The target is a bacterial maleylpyruvate isomerase.

Target sequence: MSLKLYGYWRSSASYRVRIALNLKQLDYDYVPVHLVKDGGEQHLTSYQQLNPAELVPTFVDEDEDVILNQSLAIIEYLHERYDSGEELLPEHRLDRARVRALSYDLACDVQPLVNLRVLQQISADFNADDEHKAAWARNWNQRGLSAVEKRLQTTAGKYCFGFDVSLADICLVPQVYNAMRFKVDISAYPLIEKIYHNCLELDAFERARPENQPDAQ

Starting binder sequence: GKSVEELAEEGYYKMIEQYRKKGYVSSDLVGNIFYAAELAGYTPKEIFEAVKKKLEEKAEEGEMTEEEKEELLERALKRHEKNEKKERARQ

Here is the predicted structure of the unmutated complex.
């Protein structure tokens, strides 16, 4: 099969791309990159040749001779390249802009503040212990989810934007998983909580769950 | 529970209000009309036909312009076509 995803089971960004691939009904080879073991396989020279930023995911489409980093770029590539499965973005430009805006609140303004390398850096620079890092991750998740909950007041239905799954749901579900790991009480965000559970009823989201991946611990 | 006609009428008022306020009808609003029908046990075809009939009735009664009718119907039709595509893919 011509599609490969280099990822890590607990990575929110990898989780987004797994969901998107499943929603598009695309077969792919999953290549685990362990972010903790042996100092992090993302730092190996062999991986740096695929992604000099030393992050997951990296996506390879051998038929197009393309290597892509950045989950958002990968997902828009899948949306544009493949007609199979679900549409990941709406057709109307105003609907599409609103979907992207909510998605970017999570993927650009929450996840990068609470990812592994940031938590490692605050430990290295400021001697943060496990509870300091958990409190840091909890704070940024709470702020981001609070803002998203407010946006959803006018757009939500079964999913973030009405009845269709979209990029917004693809970004939301992994961020909620991350938030719960750091003990954010998602019942404080009733629309998000309902959407999260509705999404997990879909096979595409269920199969993408971190605990269902070959590298799950 | 609400009849499919009641759901379609509620959908009409939501769509026309949004159109008049914002100049378009969002796909999420239309999707939520269909979602309400799903929760009430109706098929996507049942709610689409009810919405189409309601739009025709409201236009005949003079409650909206031809431009408004065309826009709302186009949005409902696009939702219906999307639902039909999904149904075919499941088979």
């Amino acid at each position: 099969m011509s599609l490969k995803l280099y990822g890590y089971w607990r990575s929110s960004a990898s989780y987004r791309v797994r969901i998107a691939l499943n929603l598009k009904q695309l077969d792919y080879d999953y290549v685990p990159v362990h972010l903790v073991k042996d100092g992090g396989e993302q730092h190996l020279t062999s991986y740096q040749q695929l992604n000099p930023a030393e992050l997951v995911p990296t996506f390879v489409d051998e038929d197009e001779d393309v290597i892509l980093n950045q989950s958002l770029a990968i997902i828009e590539y899948l949306h544009e390249r493949y007609d199979s499965g679900e549409e990941l973005l709406p057709e109307h430009r105003l609907d599409r802009a609103r979907v992207r805006a909510l998605s970017y609140d999570l993927a650009c303004d929450v996840q990068p503040l609470v990812n592994l390398r940031v938590l490692q850096q605050i430990s290295a620079d400021f001697n943060a212990d496990d509870e300091h890092k958990a409190a840091w991750a909890r704070n940024w998740n709470q702020r981001g989810l609070s803002a998203v909950e407010k946006r959803l007041q006018t757009t939500a239905g079964k999913y973030c934007f009405g009845f269709d799954v979209s990029l917004a749901d693809i970004c939301l579900v992994p961020q909620v998983y991350n938030a719960m790991r750091f003990k954010v009480d998602i019942s404080a965000y009733p629309l998000i909580e309902k959407i999260y559970h509705n999404c997990l009823e879909l096979d595409a989201f269920e199969r993408a769950r971190p605990e269902n991946q070959p590298d799950a611990q | 529970g609400k009849s499919v006609e009641e759901l379609a009428e509620e959908g009409y008022y939501k769509m026309i209000e949004q159109y008049r306020k914002k100049g378009y009808v969002s796909s999420d609003l239309v999707g939520n009309i269909f979602y309400a029908a799903e929760l009430a046990g109706y098929t996507p075809k049942e709610i689409f036909e009810a919405v189409k009939k309601k739009l025709e009735e409201k236009a005949e009664e003079g409650e909206m312009t031809e431009e408004e009718k065309e826009e709302l119907l186009e949005r409902a039709l696009k939702r219906h076509e999307k639902n039909e595509k999904k149904e075919r893919a499941r088979q």

All structures and outcomes described here are model predictions, and none has been tested experimentally.

The first variant changes the binder's Ser26 to Ala and Arg75 to Ser. Ser26, in a loop, only grazes the target's Asp95 and Arg98, while Arg75, on helix 4, forms a salt bridge with Asp95. Per the model, the pair probably impairs recognition severely. No reliable pose emerges, and neither change can be singled out. The starting design remains the parent sequence, the best so far and the basis for the next variant.

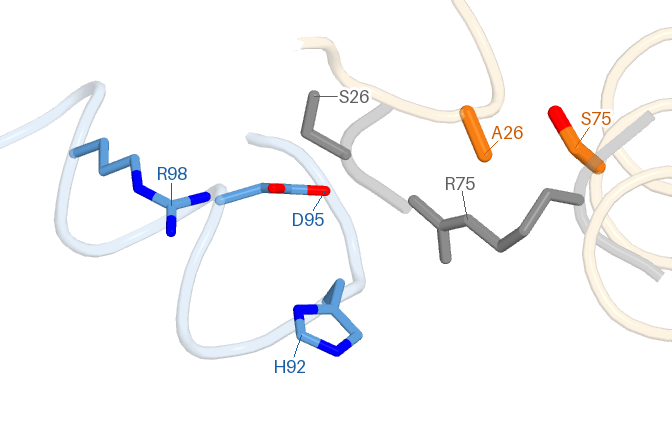
Arg75 to Ser and Ser26 to Ala near the target's His92, Asp95 and Arg98, with old side chains gray, new ones orange and target residues blue. These views use one predicted model apiece and draw its polar contacts as dashes; the text counts only contacts that most of the models share.

Changing Arg75 to Asn on its own removes the same salt bridge to the target's Asp95. Modeling suggests that the binder gains affinity. Asn75 makes no lasting target contact, but the binder's Phe34 now rests against the target's Phe163. The bridge thus appears dispensable, and its loss alone is unlikely to explain the previous result. Asn75 enters the parent sequence.

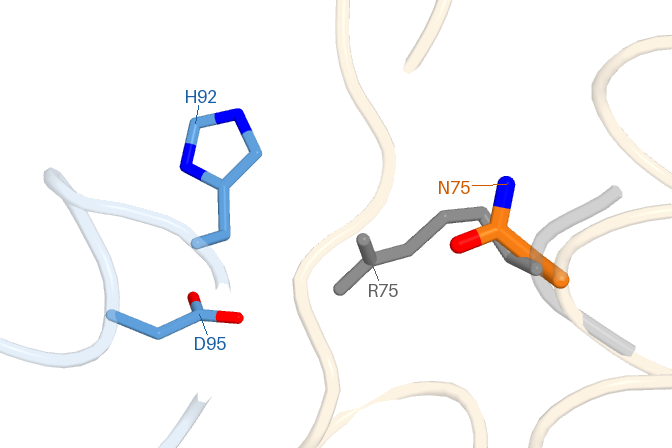
Arg75 to Asn, with the target's His92 and Asp95.

Next, Tyr35 changes to Trp and Lys78 to Arg. Tyr35, on helix 2, lies against the target's Gly157, Lys158 and Phe163 and hydrogen-bonds to Lys194; Lys78, on helix 4, only brushes Glu91. With these changes, engagement will likely be impaired. Trp35 loses Gly157 and Lys194, and Arg78 stays peripheral. The binder's Phe34 also leaves Phe163, and its Glu38 loses a salt bridge to Lys158. The larger ring may fit poorly, though its effect is not isolated.

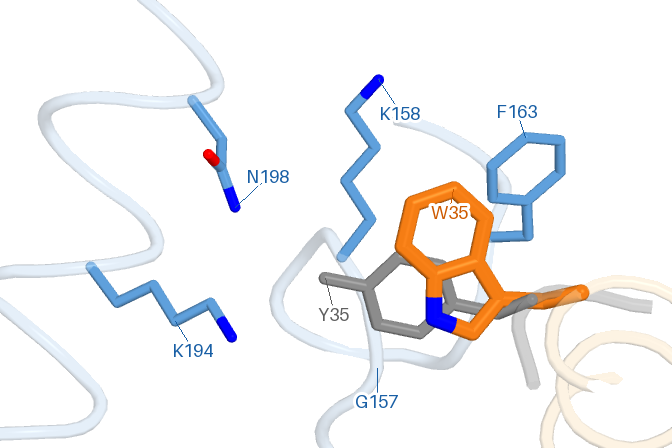
Tyr35 to Trp, with the target's Gly157, Lys158, Phe163 and Lys194.

Another variant changes Asp28 to Tyr and Gly31 to Phe, both on helix 2. Asp28 forms a salt bridge with the target's Arg98 and touches Phe161, but sits near the like-charged Asp95. Gly31 has little contact with Phe163. Predicted affinity falls sharply, and the model cannot place the binder with confidence. A ring in place of glycine could crowd the interface, but either change might be responsible.

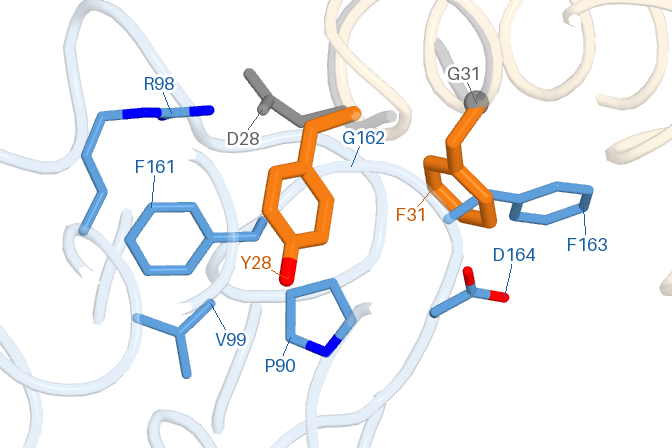
Asp28 to Tyr and Gly31 to Phe, overlaid on the parent's pose, with the target's Arg98, Phe161 and Phe163.

Asp28 to Asn with Tyr35 to Phe removes the charge that pairs with the target's Arg98 and the hydroxyl that bonds to Lys194. According to the model, recognition probably suffers greatly, and no dependable pose is found. Both changes preserve shape, which suggests that at least one of these polar groups matters in this parent.

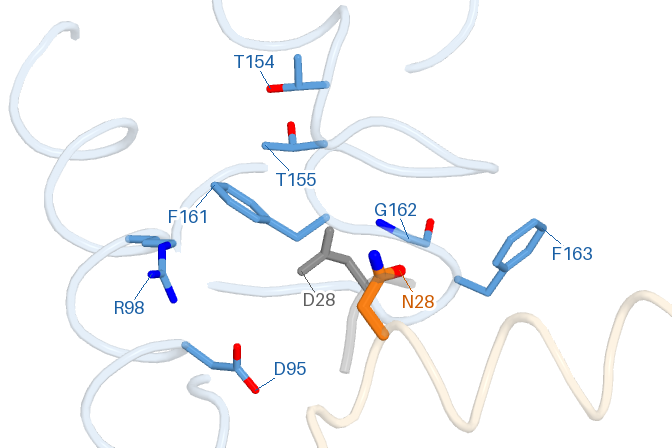
Asp28 to Asn, with the target's Asp95, Arg98 and Phe161.

Asp28 to Gly, made alone, deletes the side chain that meets the target's Arg98 and Phe161. Modeling indicates a large loss of affinity, again without a trustworthy pose. Glycine leaves that space empty and tends to destabilize helices, and either effect could contribute.

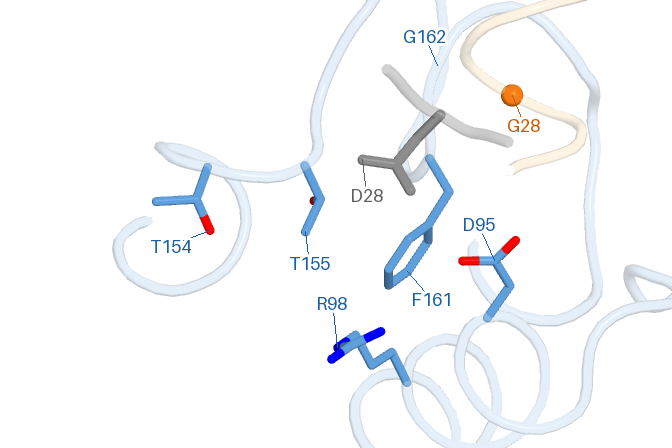
Asp28 to Gly, with the target's Asp95, Arg98 and Phe161.

Asp28 to Tyr is now paired with Glu38 to Trp. Asp28 still pairs with the target's Arg98, while Glu38, further along helix 2, bridges to Lys158 and touches Phe163. If the binder takes on both rings, its engagement will likely be enhanced. Tyr28 lies against Asp95, Thr155 and Phe161, and Trp38 against Phe163. The binder's Tyr24 gains packing with Asp95 and its Asn32 with Gly162, although Phe34 leaves Phe163 and Lys22 comes near the like-charged Arg98. Added packing plausibly outweighs the lost salt bridges, and the tolerance of Tyr28 casts suspicion on Phe31 in the earlier pairing. Both changes are carried forward.

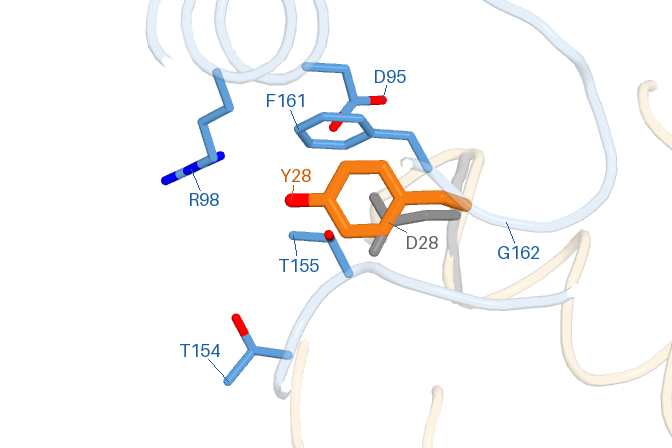
Asp28 to Tyr, with the target's Asp95, Arg98, Thr155 and Phe161.

Tyr28 to Leu with Tyr35 to Gln replaces the ring beside the target's Asp95, Thr155 and Phe161 and the ring beside Gly157, Lys158 and Phe163. Computed affinity drops steeply, and the binder's placement becomes uncertain. Losing these broad surfaces together may leave helix 2 with too little support.

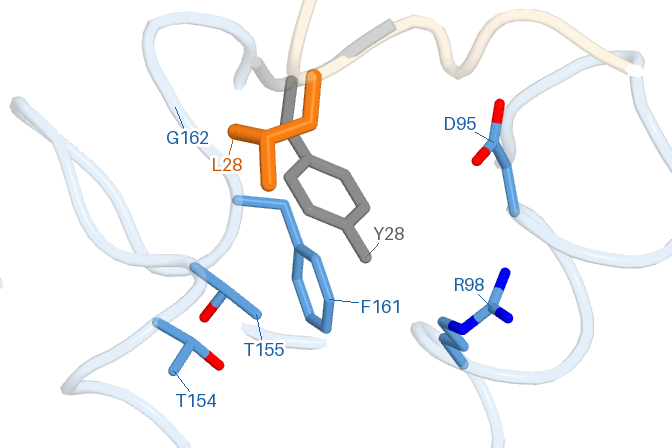
Tyr28 to Leu, with the target's Asp95, Thr155 and Phe161.

Ser27 to Lys alters a helix 2 residue that hydrogen-bonds to the target's Asp95 through both backbone and side chain. Per the model, this probably weakens recognition greatly. Lys27 reaches instead to Asp164, the binder's Ser26 takes up a bond to Asp95, and Tyr28 shifts from Thr155 toward Pro90 and Val99. The new salt bridge apparently cannot make up for the disturbed fit around Asp95.

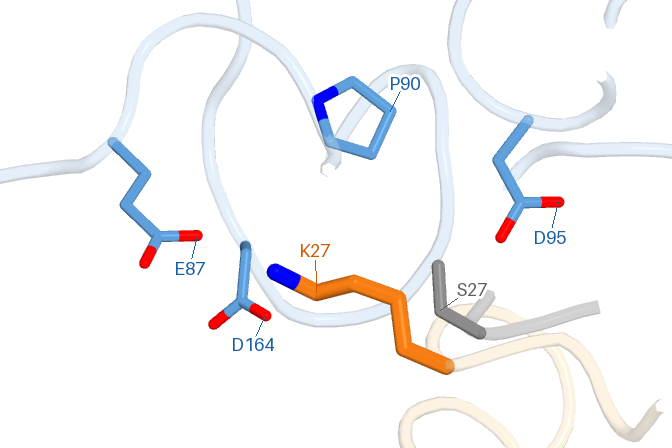
Ser27 to Lys, with the target's Glu87, Pro90, Asp95 and Asp164.

The next changes are Tyr24 to Phe and Gly31 to Leu. Tyr24, in the loop before helix 2, nestles against the target's His92, Leu94 and Asp95 and hydrogen-bonds to Asp95 and Arg98; Gly31 skims Phe163. Modeling suggests that the binder loses much of its affinity, with no credible pose. The missing hydroxyl, added bulk at position 31, or both could be the cause.

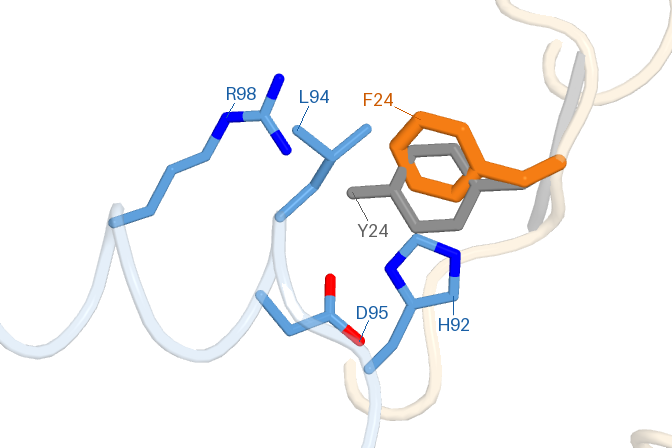
Tyr24 to Phe, overlaid on the parent's pose, with the target's His92, Leu94, Asp95 and Arg98.

Ser27 to Lys returns, this time with Asn32 to Gln. Ser27 bonds to the target's Asp95, while Asn32, on helix 2, bonds to the backbone of Ala156 and touches Gly162. With both changes, engagement will likely be preserved. Lys27 now pairs with Glu87 and touches Pro90, and Ser26 and Tyr28 adjust as before. The longer Gln32 hydrogen-bonds along the backbone of Thr154, Thr155 and Ala156, which appears to offset the cost of Lys27. With no net gain, the parent sequence stays.

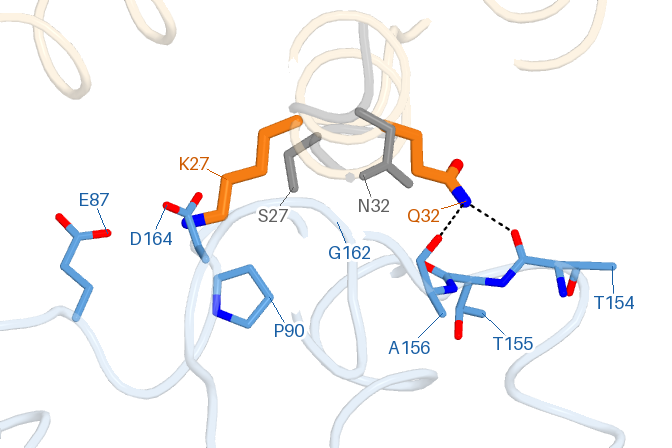
Asn32 to Gln and Ser27 to Lys, with the target's Glu87, Pro90, Thr154, Thr155 and Ala156.

Another variant changes Lys22 to Glu and Phe34 to Tyr. Lys22, on helix 1, sits near the target's similarly charged Arg98, and Phe34, on helix 2, makes only glancing contact with Phe163. Predicted affinity rises. Glu22 forms a salt bridge with Arg98, Tyr34 settles against Phe163, and the binder's Tyr35 regains its bond to Lys194. Turning repulsion into attraction is a plausible reason, though the added ring contact may share the credit. Both changes join the parent sequence.

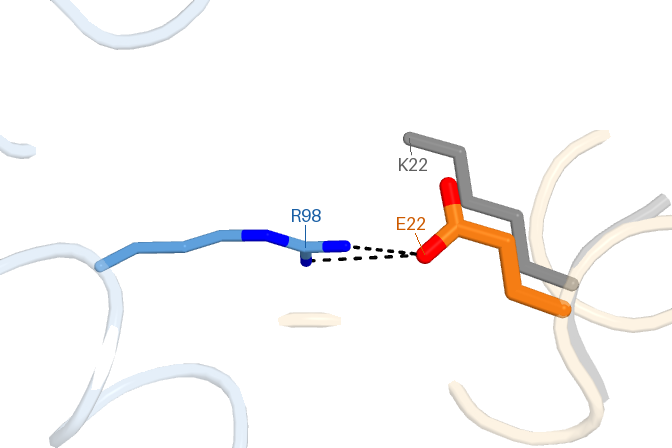
Lys22 to Glu, with the target's Arg98.

Tyr28 to Asp and Trp38 to Glu restore the starting residues. Here Tyr28 contacts the target's Asp95, Thr155 and Phe161, and Trp38 covers Lys158 and Phe163. The model indicates that this probably impairs recognition. Asp28 keeps Thr155 and Phe161 but puts negative charge beside Asp95, while Glu38 bridges to Lys158 and still touches Phe163. Either the repulsion or the smaller packing surface could account for the decline.

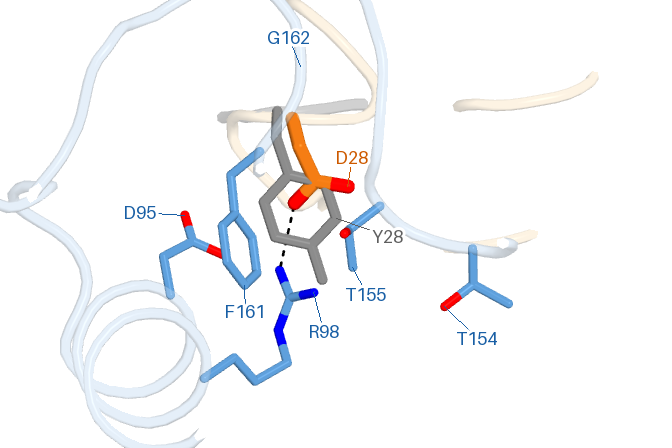
Tyr28 to Asp, with the target's Asp95, Thr155 and Phe161.

Tyr24 to Leu comes with Lys86 to Gln. Tyr24 engages the target's His92, Leu94, Asp95 and Arg98, and Lys86, on helix 4, forms salt bridges with the target's Glu86 and Asp164. Modeling points to a large loss of affinity. Leu24 retains only His92 and Leu94, and Gln86 hardly reaches its acidic neighbors. Although the binder's Ser26 gains a bond to Asp95, packing by Tyr28, Tyr34 and Trp38 diminishes. Polar contacts lost at either changed site could be responsible.

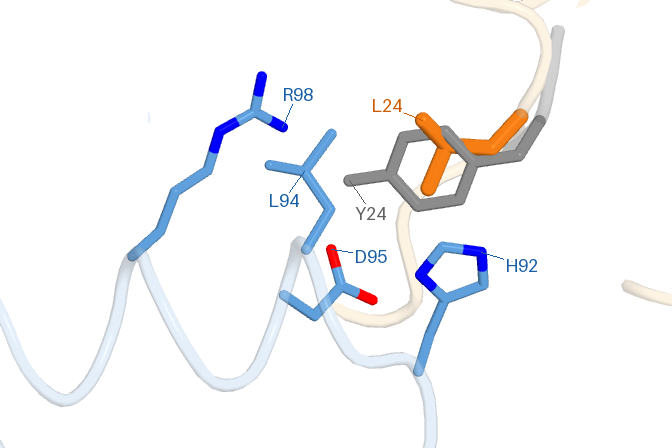
Tyr24 to Leu, with the target's His92, Leu94, Asp95 and Arg98.

Tyr28 to Asp is then made alone, removing the ring from the target's Asp95, Thr155 and Phe161. If the binder takes on this change, its engagement will likely stay about the same. Asp28 still touches Thr155 and Phe161, despite the nearby charge of Asp95. The binder's Tyr24 gains packing with Arg98, while Tyr35 loses its Lys194 bond and Arg79 its packing on Phe163. This suggests that the double reversion suffers mainly from losing Trp38. The parent sequence keeps Tyr28.

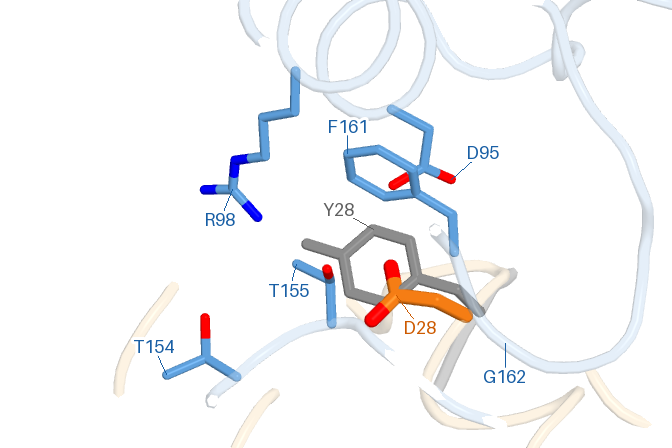
Tyr28 to Asp, with the target's Asp95, Arg98, Thr155 and Phe161.

Tyr24 to Asp replaces the ring that spans the target's His92, Leu94, Asp95 and Arg98. Computed affinity is far lower. Asp24 touches and hydrogen-bonds to His92 alone, and the binder's Tyr35 and Arg79 lose their contacts with Lys194 and Phe163, respectively. This single change shows the importance of Tyr24, probably because it combines a broad ring with a far-reaching hydroxyl.

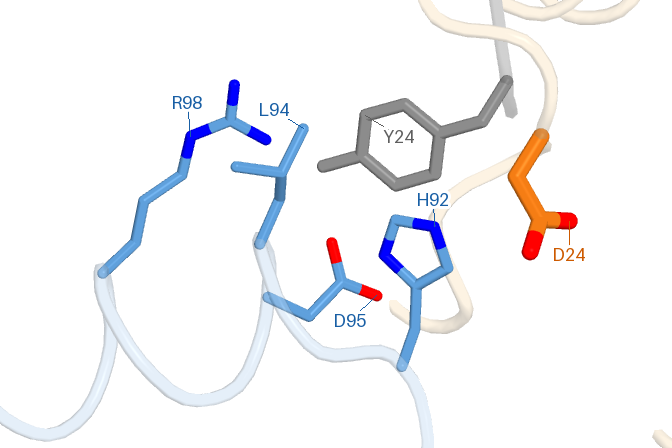
Tyr24 to Asp, with the target's His92, Leu94, Asp95 and Arg98.

Tyr28 to His puts a smaller ring where tyrosine meets the target's Asp95, Thr155 and Phe161. Per the model, this probably leaves recognition intact. His28 keeps Thr155 and Phe161, though the binder's Ser27 side chain loses its bond to Asp95 and Tyr35 its bond to Lys194. Tyr, Asp and His all reach Thr155 and Phe161, which may be what this position requires. The parent sequence is unchanged.

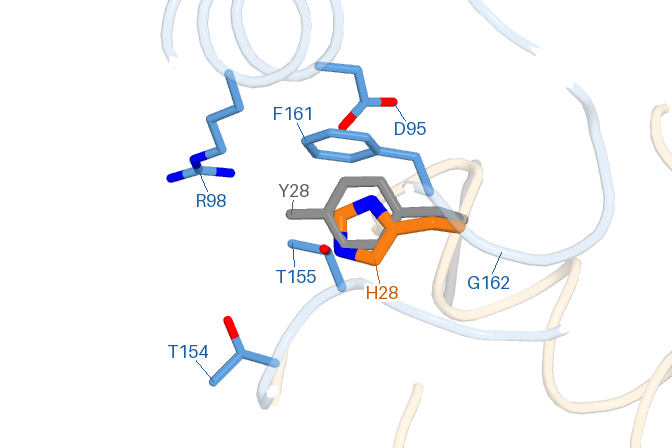
Tyr28 to His, with the target's Asp95, Thr155 and Phe161.

Tyr24 to Lys with Trp38 to Tyr alters the contacts with the target's His92, Leu94, Asp95 and Arg98 and those with Lys158 and Phe163. Modeling suggests a severe loss of affinity, and no convincing pose is found. Lys24 lacks the ring and could be repelled by Arg98, but the smaller Tyr38 may also contribute.

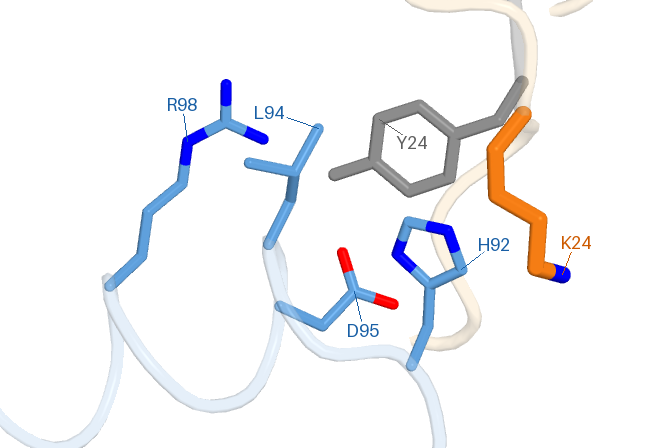
Tyr24 to Lys, with the target's His92, Leu94, Asp95 and Arg98.

The best design overall carries Lys22 to Glu, Asp28 to Tyr, Phe34 to Tyr, Glu38 to Trp and Arg75 to Asn. It is predicted to bind far better than the starting design, with a confidently modeled interface.

Final binder sequence: GKSVEELAEEGYYKMIEQYRKEGYVSSYLVGNIYYAAWLAGYTPKEIFEAVKKKLEEKAEEGEMTEEEKEELLENALKRHEKNEKKERARQ

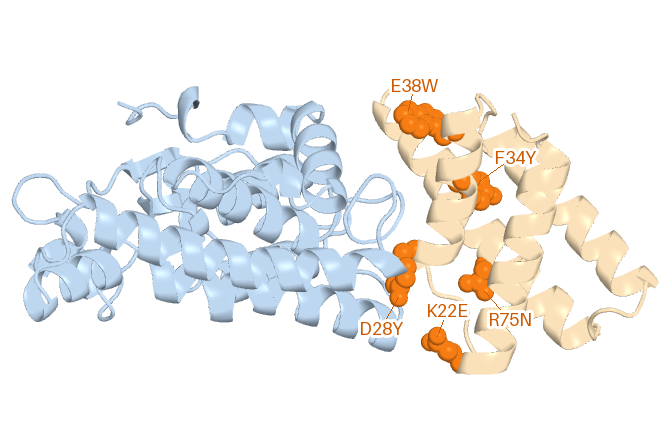
The final complex, with the target pale blue, the binder pale orange and side chains that differ from the start as orange spheres.

Against this target, the predictions favor a binder that holds two patches. At the target's His92, Leu94, Asp95 and Arg98, they favor tyrosine at binder position 24 for packing and hydrogen bonds, serine at 27 to bond with Asp95, and an acidic residue at 22 facing Arg98. Around the target's Lys158 and Phe163, they favor aromatic residues: Tyr34, Tyr35 and especially Trp38. Between the patches, position 28 accepts Tyr, His or Asp against Thr155 and Phe161, and an amide at 32 bonds to the target's backbone. The binder's basic Arg79, Lys82 and Lys86 complement the target's Asp164, with Lys86 also reaching Glu86, although none is changed alone. Position 75 does better with Asn than with the salt-bridging Arg.

The predictions argue against replacing Tyr24, placing glycine at 28, or placing lysine at 27 without a compensating change such as Gln32. Bulk at 31 and replacements for Tyr35 also look unfavorable, though that evidence comes only from paired changes.